# Substitutions in a nanobody modelled against a C2 domain-containing protein

The starting design was a 121-residue nanobody whose third complementarity-determining region (CDR3) lay along the β-strands of its target, a C2 domain-containing protein from Cypriniformes. All structures and outcomes described here were predictions drawn from modelled interfaces, and none was measured.

Target sequence: MAVFYDLRLMSLAVLMLASQLDVASASVRVYGLHARDLTGDAAGNKPDPYVRVWCSSVDGGKTIYMKDTAHPTWSEEFYFQDCKENEKLTLEVWDKDVTYDDKLGTCNINVQYGSHSITCFLNKGTMLYSYEVK

Starting nanobody: EVQLLESGGGLVQPGGSLRLSCAASGFTISDYAMSWVRQAPGKGPEWVSGIRKGSGSTYYADSVKGRFTISRDNSKNTLYLQMNSLRAEDTAVYYCARHADDDQWNAFDYRGQGTLVTVSS

Predicted structure:
């Protein structure tokens, strides 16, 4: 029992240190992810949406999926160490499914210095997010 | 500070015409792709028309093609939308928007507060 607690504390501490180092050195922060009016199929059913994020070819990871909502809000933030001005920031919005997930749309932008709020129209809704570049 | 200010909306009868203006400040309008986007009451936004930076190549949604004309006056830093043969379904708030990408035209980093166009008898 004590060994399991120590291992969990060590893993959490390593994760916290890695997160702090990434945040302190990151050149691009992506945050404030939310969407409106997402549609999971032609019948207008609500999707189980999640977001994947890249800077150029660098995979930044994905959010959790939100069950059965057309208006999701995700609290996850994404940090890129080497994402520079004029690189492409890509967000893909997906609908989680049992067999094959469906893409609801893609949002691409050219990264610019400063802080920016993005509104991106998808075929199946609207994706909104902010990013900042140091 | 980037600002976009739309004007020229109003009440017009079916078949009528309006010209919308969008005064840009804080950036040079010809350095960015620009669009008009509209939002009807209770509906999602709809892309209407866009103009490329530099060359000024123009593009239109099928629903407005042949009726609307986008243009830009670089000396006045102003974007225009000439709307002819207006229909009831053109009723919306019209927004001027600046694209966040030169080639992918579904993402915007700035838009104005909009101008209301009402087409009714």
């Amino acid at each position: 029992m004590a060994v399991f607690y120590d291992l969990r504390l060590m893993s959490l501490a390593v994760l916290m240190l890695a997160s702090q180092l990434d945040v302190a050195s990151a050149s691009v922060r992506v945050y404030g992810l939310h969407a409106r009016d997402l549609t999971g199929d032609a019948a207008g059913n609500k999707p189980d949406p999640y977001v994947r994020v890249w800077c150029s070819s660098v995979d930044g990871g994905k959010t959790i999926y939100m069950k059965d909502t057309a208006h999701p809000t995700w609290s996850e933030e994404f940090y890129f160490q080497d994402c520079k001005e004029n690189e492409k920031l890509t967000l893909e919005v997906w609908d989680k499914d049992v067999t094959y997930d469906d893409k609801l749309g893609t949002c691409n932008i050219n990264v610019q210095y400063g802080s920016h709020s993005i509104t991106c129209f998808l075929n199946k809704g609207t994706m909104l997010y902010s990013y900042e570049v140091k | 500070e980037v600002q976009l200010l739309e004007s020229g909306g109003g009440l017009v009868q079916p078949g009528g015409s309006l010209r919308l203006s969008c005064a840009a400040s804080g950036f040079t309008i010809s350095d960015y792709a620009m669009s008009w986007v509209r939002q009807a009451p209770g509906k999602g936004p709809e892309w209407v028309s866009g103009i490329r930076k530099g060359s000024g190549s123009t593009y239109y949604a099928d629903s407005v093609k042949g009726r609307f004309t986008i243009s830009r006056d670089n000396s006045k830093n102003t974007l225009y939308l000439q709307m002819n043969s207006l229909r009831a379904e053109d009723t919306a708030v019209y927004y001027c928007a600046r694209h966040a990408d030169d080639d992918q035209w579904n993402a915007f980093d700035y838009r104005g507060q909009g101008t209301l166009v009402t087409v009714s008898s």

Residues are numbered sequentially along each chain, without an antibody numbering scheme. Binder Asn106 and Phe108 formed backbone-to-backbone hydrogen bonds with target Phe121 and Thr119, respectively. Both also packed against target Phe121, as did Val37 and Pro45 of the nanobody framework. Binder Ala107 rested on target Cys120, binder Gln104 on target Asn108, and binder Asp101 on target Ile109.

Each mutant was made from, and compared with, the best design so far, called the incumbent.

## Phe108→His

With Phe108→His, the nanobody was predicted to bind far less strongly than the starting design. The phenylalanine had paired its backbone with target Thr119 and packed against target Phe121, whereas the mutant could not be placed reliably. The more polar imidazole may have been a poorer partner for the target's aromatic ring in this background.

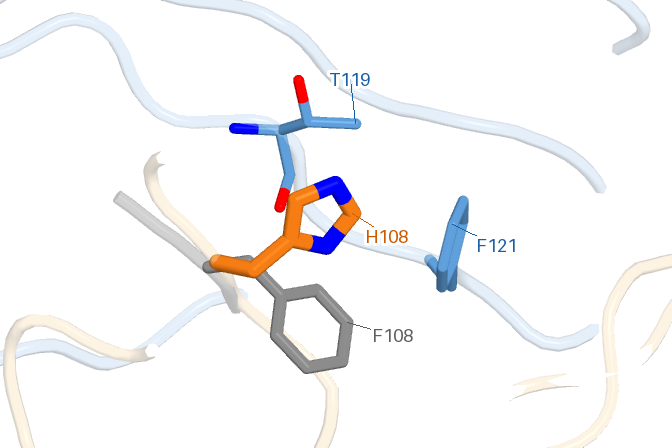
Phe108→His is shown with the old side chain in gray, the new one in orange, and target Thr119 and Phe121 in blue. These views use one predicted model apiece and draw its polar contacts as dashes; some don't hold up in repeat predictions, and the text doesn't count them.

## Ala107→Ser

Introducing Ala107→Ser lowered predicted binding. The alanine had rested on target Cys120, between the two binder residues that paired with the strand. With serine, the binding geometry became uncertain, perhaps because the added hydroxyl had little room and no partner to replace the water it shed.

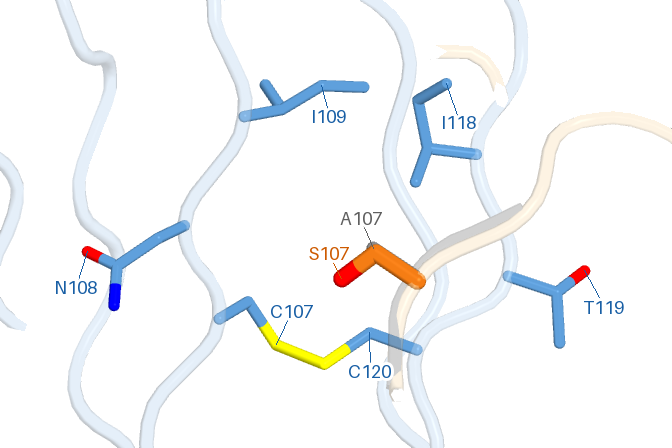
Ala107→Ser is shown near target Ile109, Ile118 and Cys120.

## Asn106→His

With Asn106→His in place, the nanobody was expected to bind far worse. Besides pairing through its main chain, the asparagine had hydrogen-bonded to the backbone of target Thr106 and Phe121 and packed against target Cys120 and Phe121. No dependable arrangement emerged for histidine, whose bulkier ring probably could not reproduce the geometry of the amide.

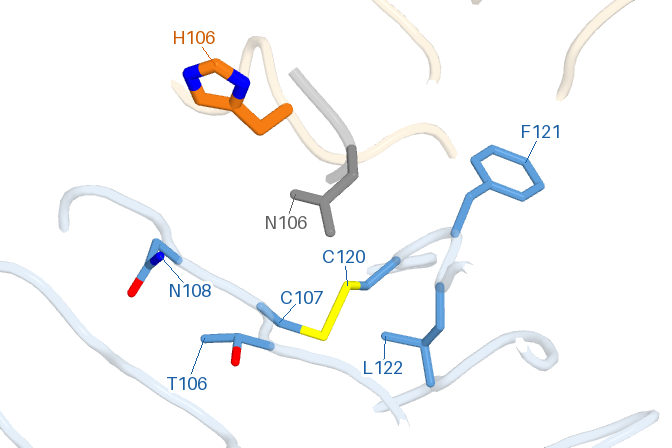
Asn106→His is shown beside target Thr106, Cys120 and Phe121.

## Gln104→Met

Against this target, Gln104→Met made for a worse predicted binder. Glutamine had lain against target Asn108, one amide beside another, and the mutant's placement was unresolved. Methionine has a similar reach but little capacity for hydrogen bonding, which may have suited that polar neighbour less well.

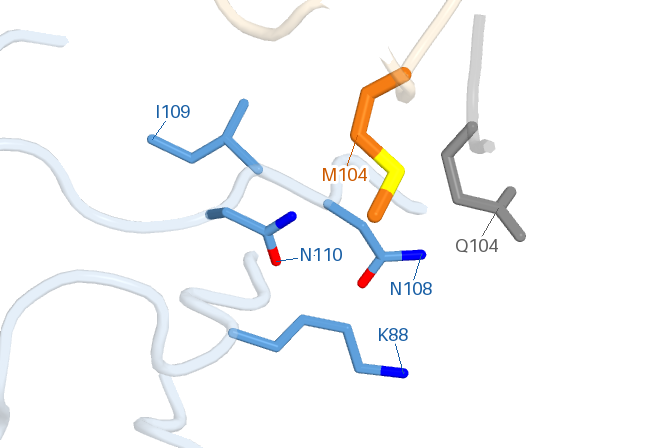
Gln104→Met is shown with target Lys88, Asn108, Ile109 and Asn110.

## Asp109→Met

In silico, Asp109→Met lowered affinity. The aspartate had only grazed target Ser117 and Ile118, yet its replacement left the model without a settled binding mode. Such slight contacts did not explain the loss.

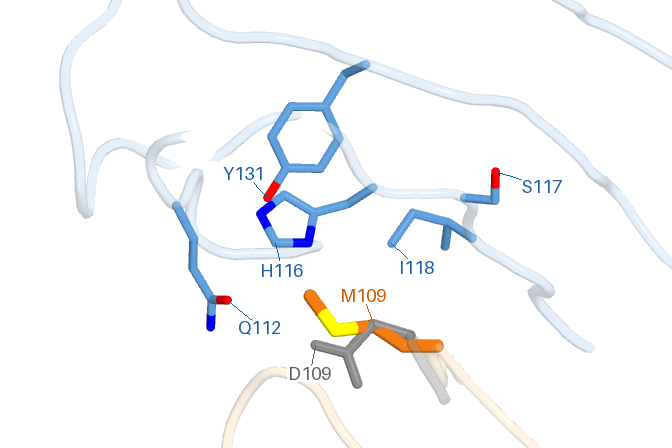
Asp109→Met is shown near target His116, Ser117 and Ile118.

## Ala107→Asn

When edited by Ala107→Asn, the nanobody was predicted to bind far less strongly. An amide replaced the small group that had touched target Cys120, and the complex could no longer be modelled with confidence. The penalty exceeded that of serine, consistent with limited space at this position.

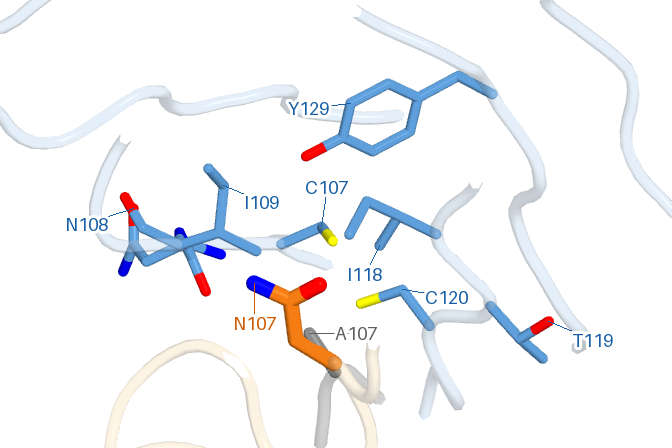
Ala107→Asn is laid onto the starting design's pose, near target Ile109, Ile118, Cys120 and Tyr129.

## Phe108→Asn

Introducing Phe108→Asn sharply lowered predicted binding. The substitution removed the ring that had met target Phe121, and the model was too uncertain to show whether the backbone bond to target Thr119 survived. Together with the histidine mutant, this suggested that the starting design relied on the phenyl ring's packing.

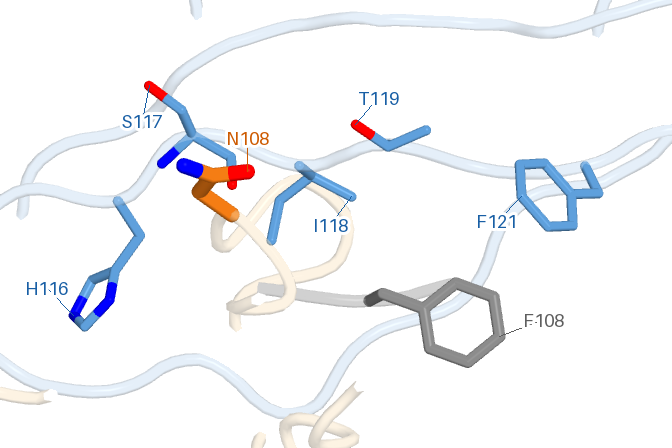
Phe108→Asn is laid onto the starting design's pose, beside target Ile118, Thr119 and Phe121.

## Asp101→Leu

With Asp101→Leu in place, the nanobody was expected to bind worse. Aspartate had packed against target Ile109, so a hydrocarbon might have seemed a natural match, but the mutant found no well-defined position. Leucine may have been too bulky for this part of the loop. The starting design remained the incumbent.

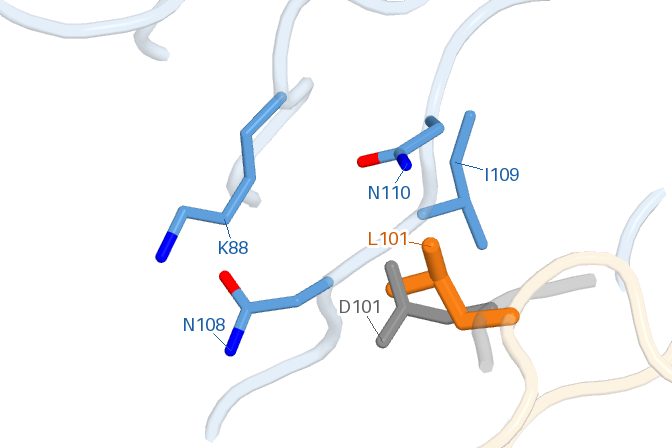
Asp101→Leu is shown with target Lys88, Asn108, Ile109 and Asn110.

## Asp101→Ser

Asp101→Ser made for a better predicted binder, and the mutant became the incumbent. Where aspartate had pressed on target Ile109, serine only brushed target Asn108, Ile109 and Asn110. Elsewhere, binder Asp102 gained a backbone hydrogen bond to target Asn110, while binder Asn106 lost its packing on target Cys120. A small, uncharged polar residue may have let the loop settle so that its neighbour could form the new bond.

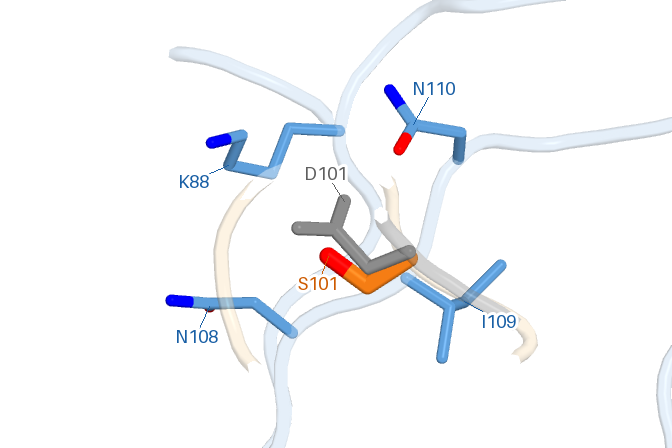
Asp101→Ser is shown with target Lys88, Asn108, Ile109 and Asn110.

## His99→Asn

In silico, His99→Asn raised affinity, and it was carried forward with Ser101. Neither histidine nor asparagine made a persistent contact with the target, so the contacts offered no explanation. An indirect effect on the shape of CDR3 was one possibility.

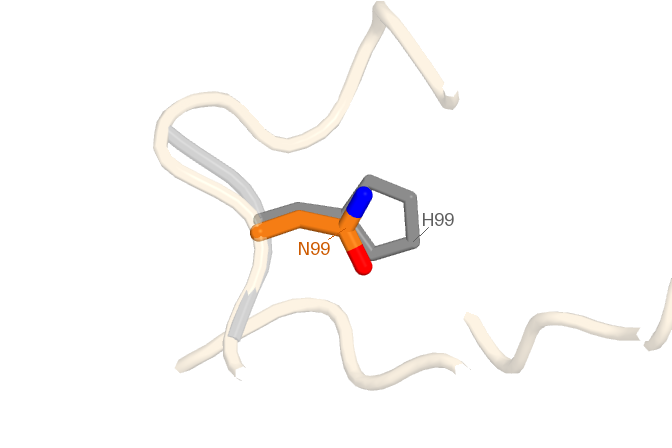
His99→Asn is shown with no target residue close enough to be drawn.

## Ala107→His

With Ala107→His, the nanobody was predicted to bind far less strongly than the incumbent. Alanine had still been resting on target Cys120, and histidine yielded no trustworthy pose. As with serine and asparagine, added size was a likely cause, although all three also added polarity.

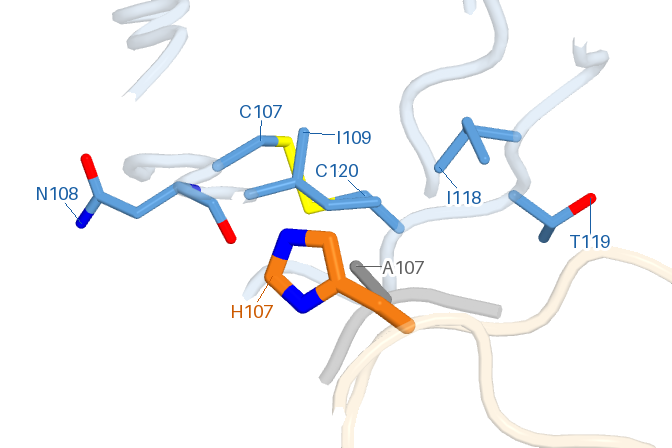
Ala107→His is shown near target Ile109, Ile118 and Cys120.

## Phe108→Asn in the Asn99 + Ser101 background

Introducing Phe108→Asn into this incumbent left predicted binding about the same, and phenylalanine was retained. The new asparagine kept the backbone bond to target Thr119, but both it and binder Asn106 lacked the earlier packing on target Phe121. The same substitution had been very costly in the starting design. His99→Asn + Asp101→Ser had apparently made the ring less necessary, though their separate shares in that tolerance were unknown.

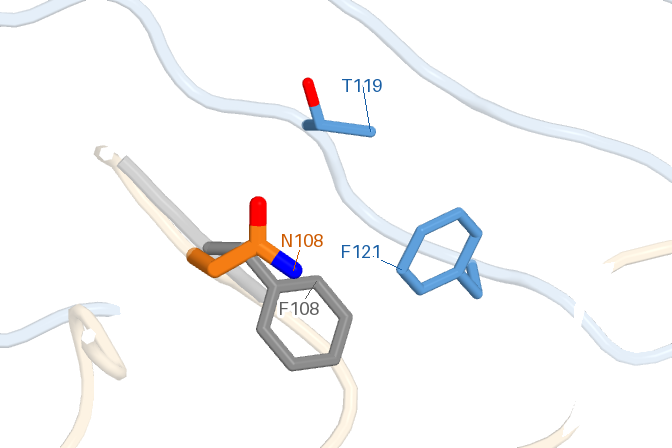
Phe108→Asn is shown beside target Thr119 and Phe121.

## Ala100→Ile

With Ala100→Ile in place, the nanobody was expected to bind far worse. In the incumbent, the alanine packed against target Ile109, while the mutant had no reliable orientation. The larger, β-branched side chain probably crowded a contact where a methyl group had fitted.

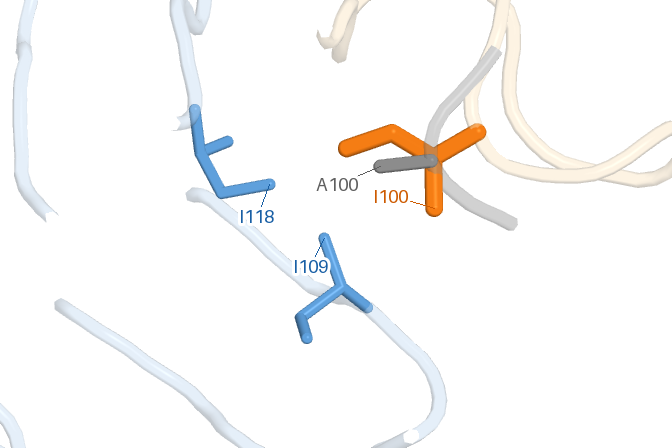
Ala100→Ile is shown with target Ile109 and Ile118.

## Asn106→Ala

Against this target, Asn106→Ala made for a far worse predicted binder. Alanine preserved both the main-chain pairing and the packing with target Phe121, but lost the side-chain hydrogen bonds to the backbone of target Thr106 and Phe121. With the histidine result, this pointed to the amide itself as the valuable feature.

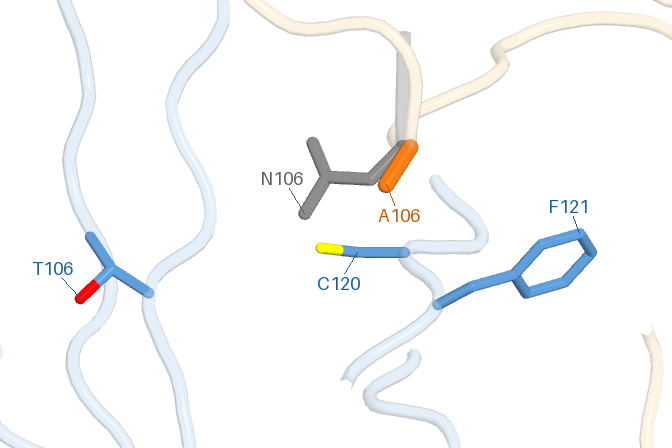
Asn106→Ala is shown beside target Thr106, Cys120 and Phe121.

## Ser101→Thr

In silico, Ser101→Thr left affinity essentially unaltered, so serine stayed. In this incumbent the serine packed against target Ile109; threonine did likewise and added a hydrogen bond to target Asn110. That bond brought no clear benefit, possibly because it merely replaced one to water.

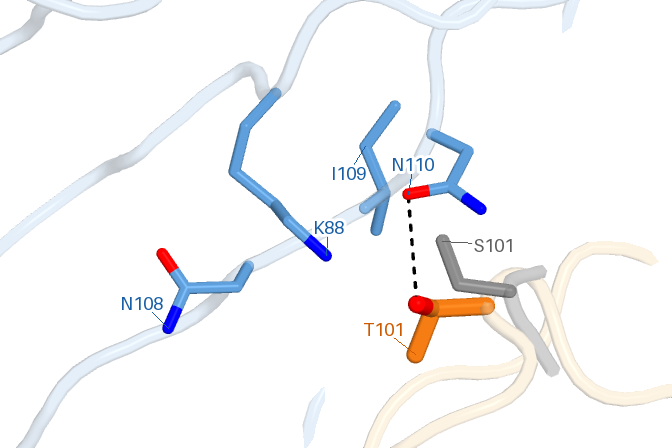
Ser101→Thr is shown with target Lys88, Asn108, Ile109 and Asn110.

## Arg52→Gly

When edited by Arg52→Gly, the nanobody was predicted to bind more strongly, and the mutant became the incumbent. This CDR2 position had no lasting contact with the target before or after. Removing a long cationic side chain changes both charge and backbone freedom, but the contacts did not reveal why it helped.

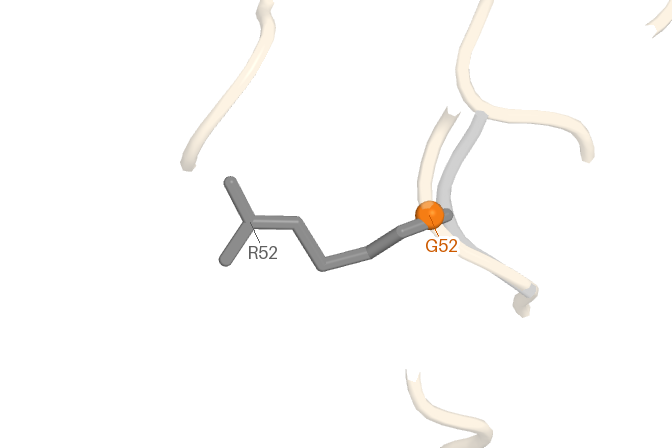
Arg52→Gly is shown with no target residue close enough to be drawn.

## The final design

The best design carried Arg52→Gly + His99→Asn + Asp101→Ser and was predicted to bind far better than the start.

Final nanobody: EVQLLESGGGLVQPGGSLRLSCAASGFTISDYAMSWVRQAPGKGPEWVSGIGKGSGSTYYADSVKGRFTISRDNSKNTLYLQMNSLRAEDTAVYYCARNASDDQWNAFDYRGQGTLVTVSS

Its confidently modelled interface kept the strand pairing and the packing around target Phe121. Binder Ala100 packed against target Ile109 and paired its backbone with that of target Asn110. Binder Asp102 also met that asparagine, through packing and a backbone hydrogen bond, and binder Gln104 hydrogen-bonded to target Asn108.

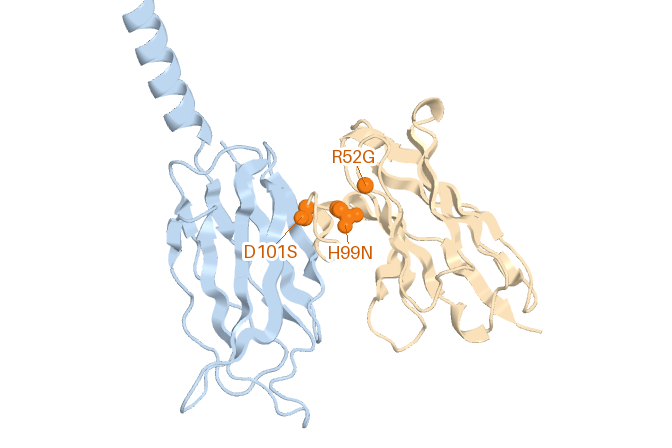
The final complex is shown with the target in pale blue, the binder in pale orange, and the side chains that differ from the start as orange spheres.

## What this target wants from a binder

The predictions favored a CDR3 that paired with the target backbone at Thr119 and Phe121 on one strand and Asn110 on another. They favored asparagine at binder position 106, for its side-chain bonds to the target backbone, and alanine at 100 and 107, against target Ile109 and Cys120. Every larger residue tried at those two alanines reduced predicted binding.

Binder Phe108 joined framework Val37 and Pro45 around target Phe121, although its ring was dispensable in an improved background. Binder position 101 did best with small, neutral, polar serine or threonine, and worse with aspartate or leucine. The models disfavored methionine in place of binder Gln104 or Asp109, and no attempt to add hydrophobic bulk helped. Away from direct contact, they preferred asparagine at binder position 99 and glycine at 52, for reasons the interface did not show.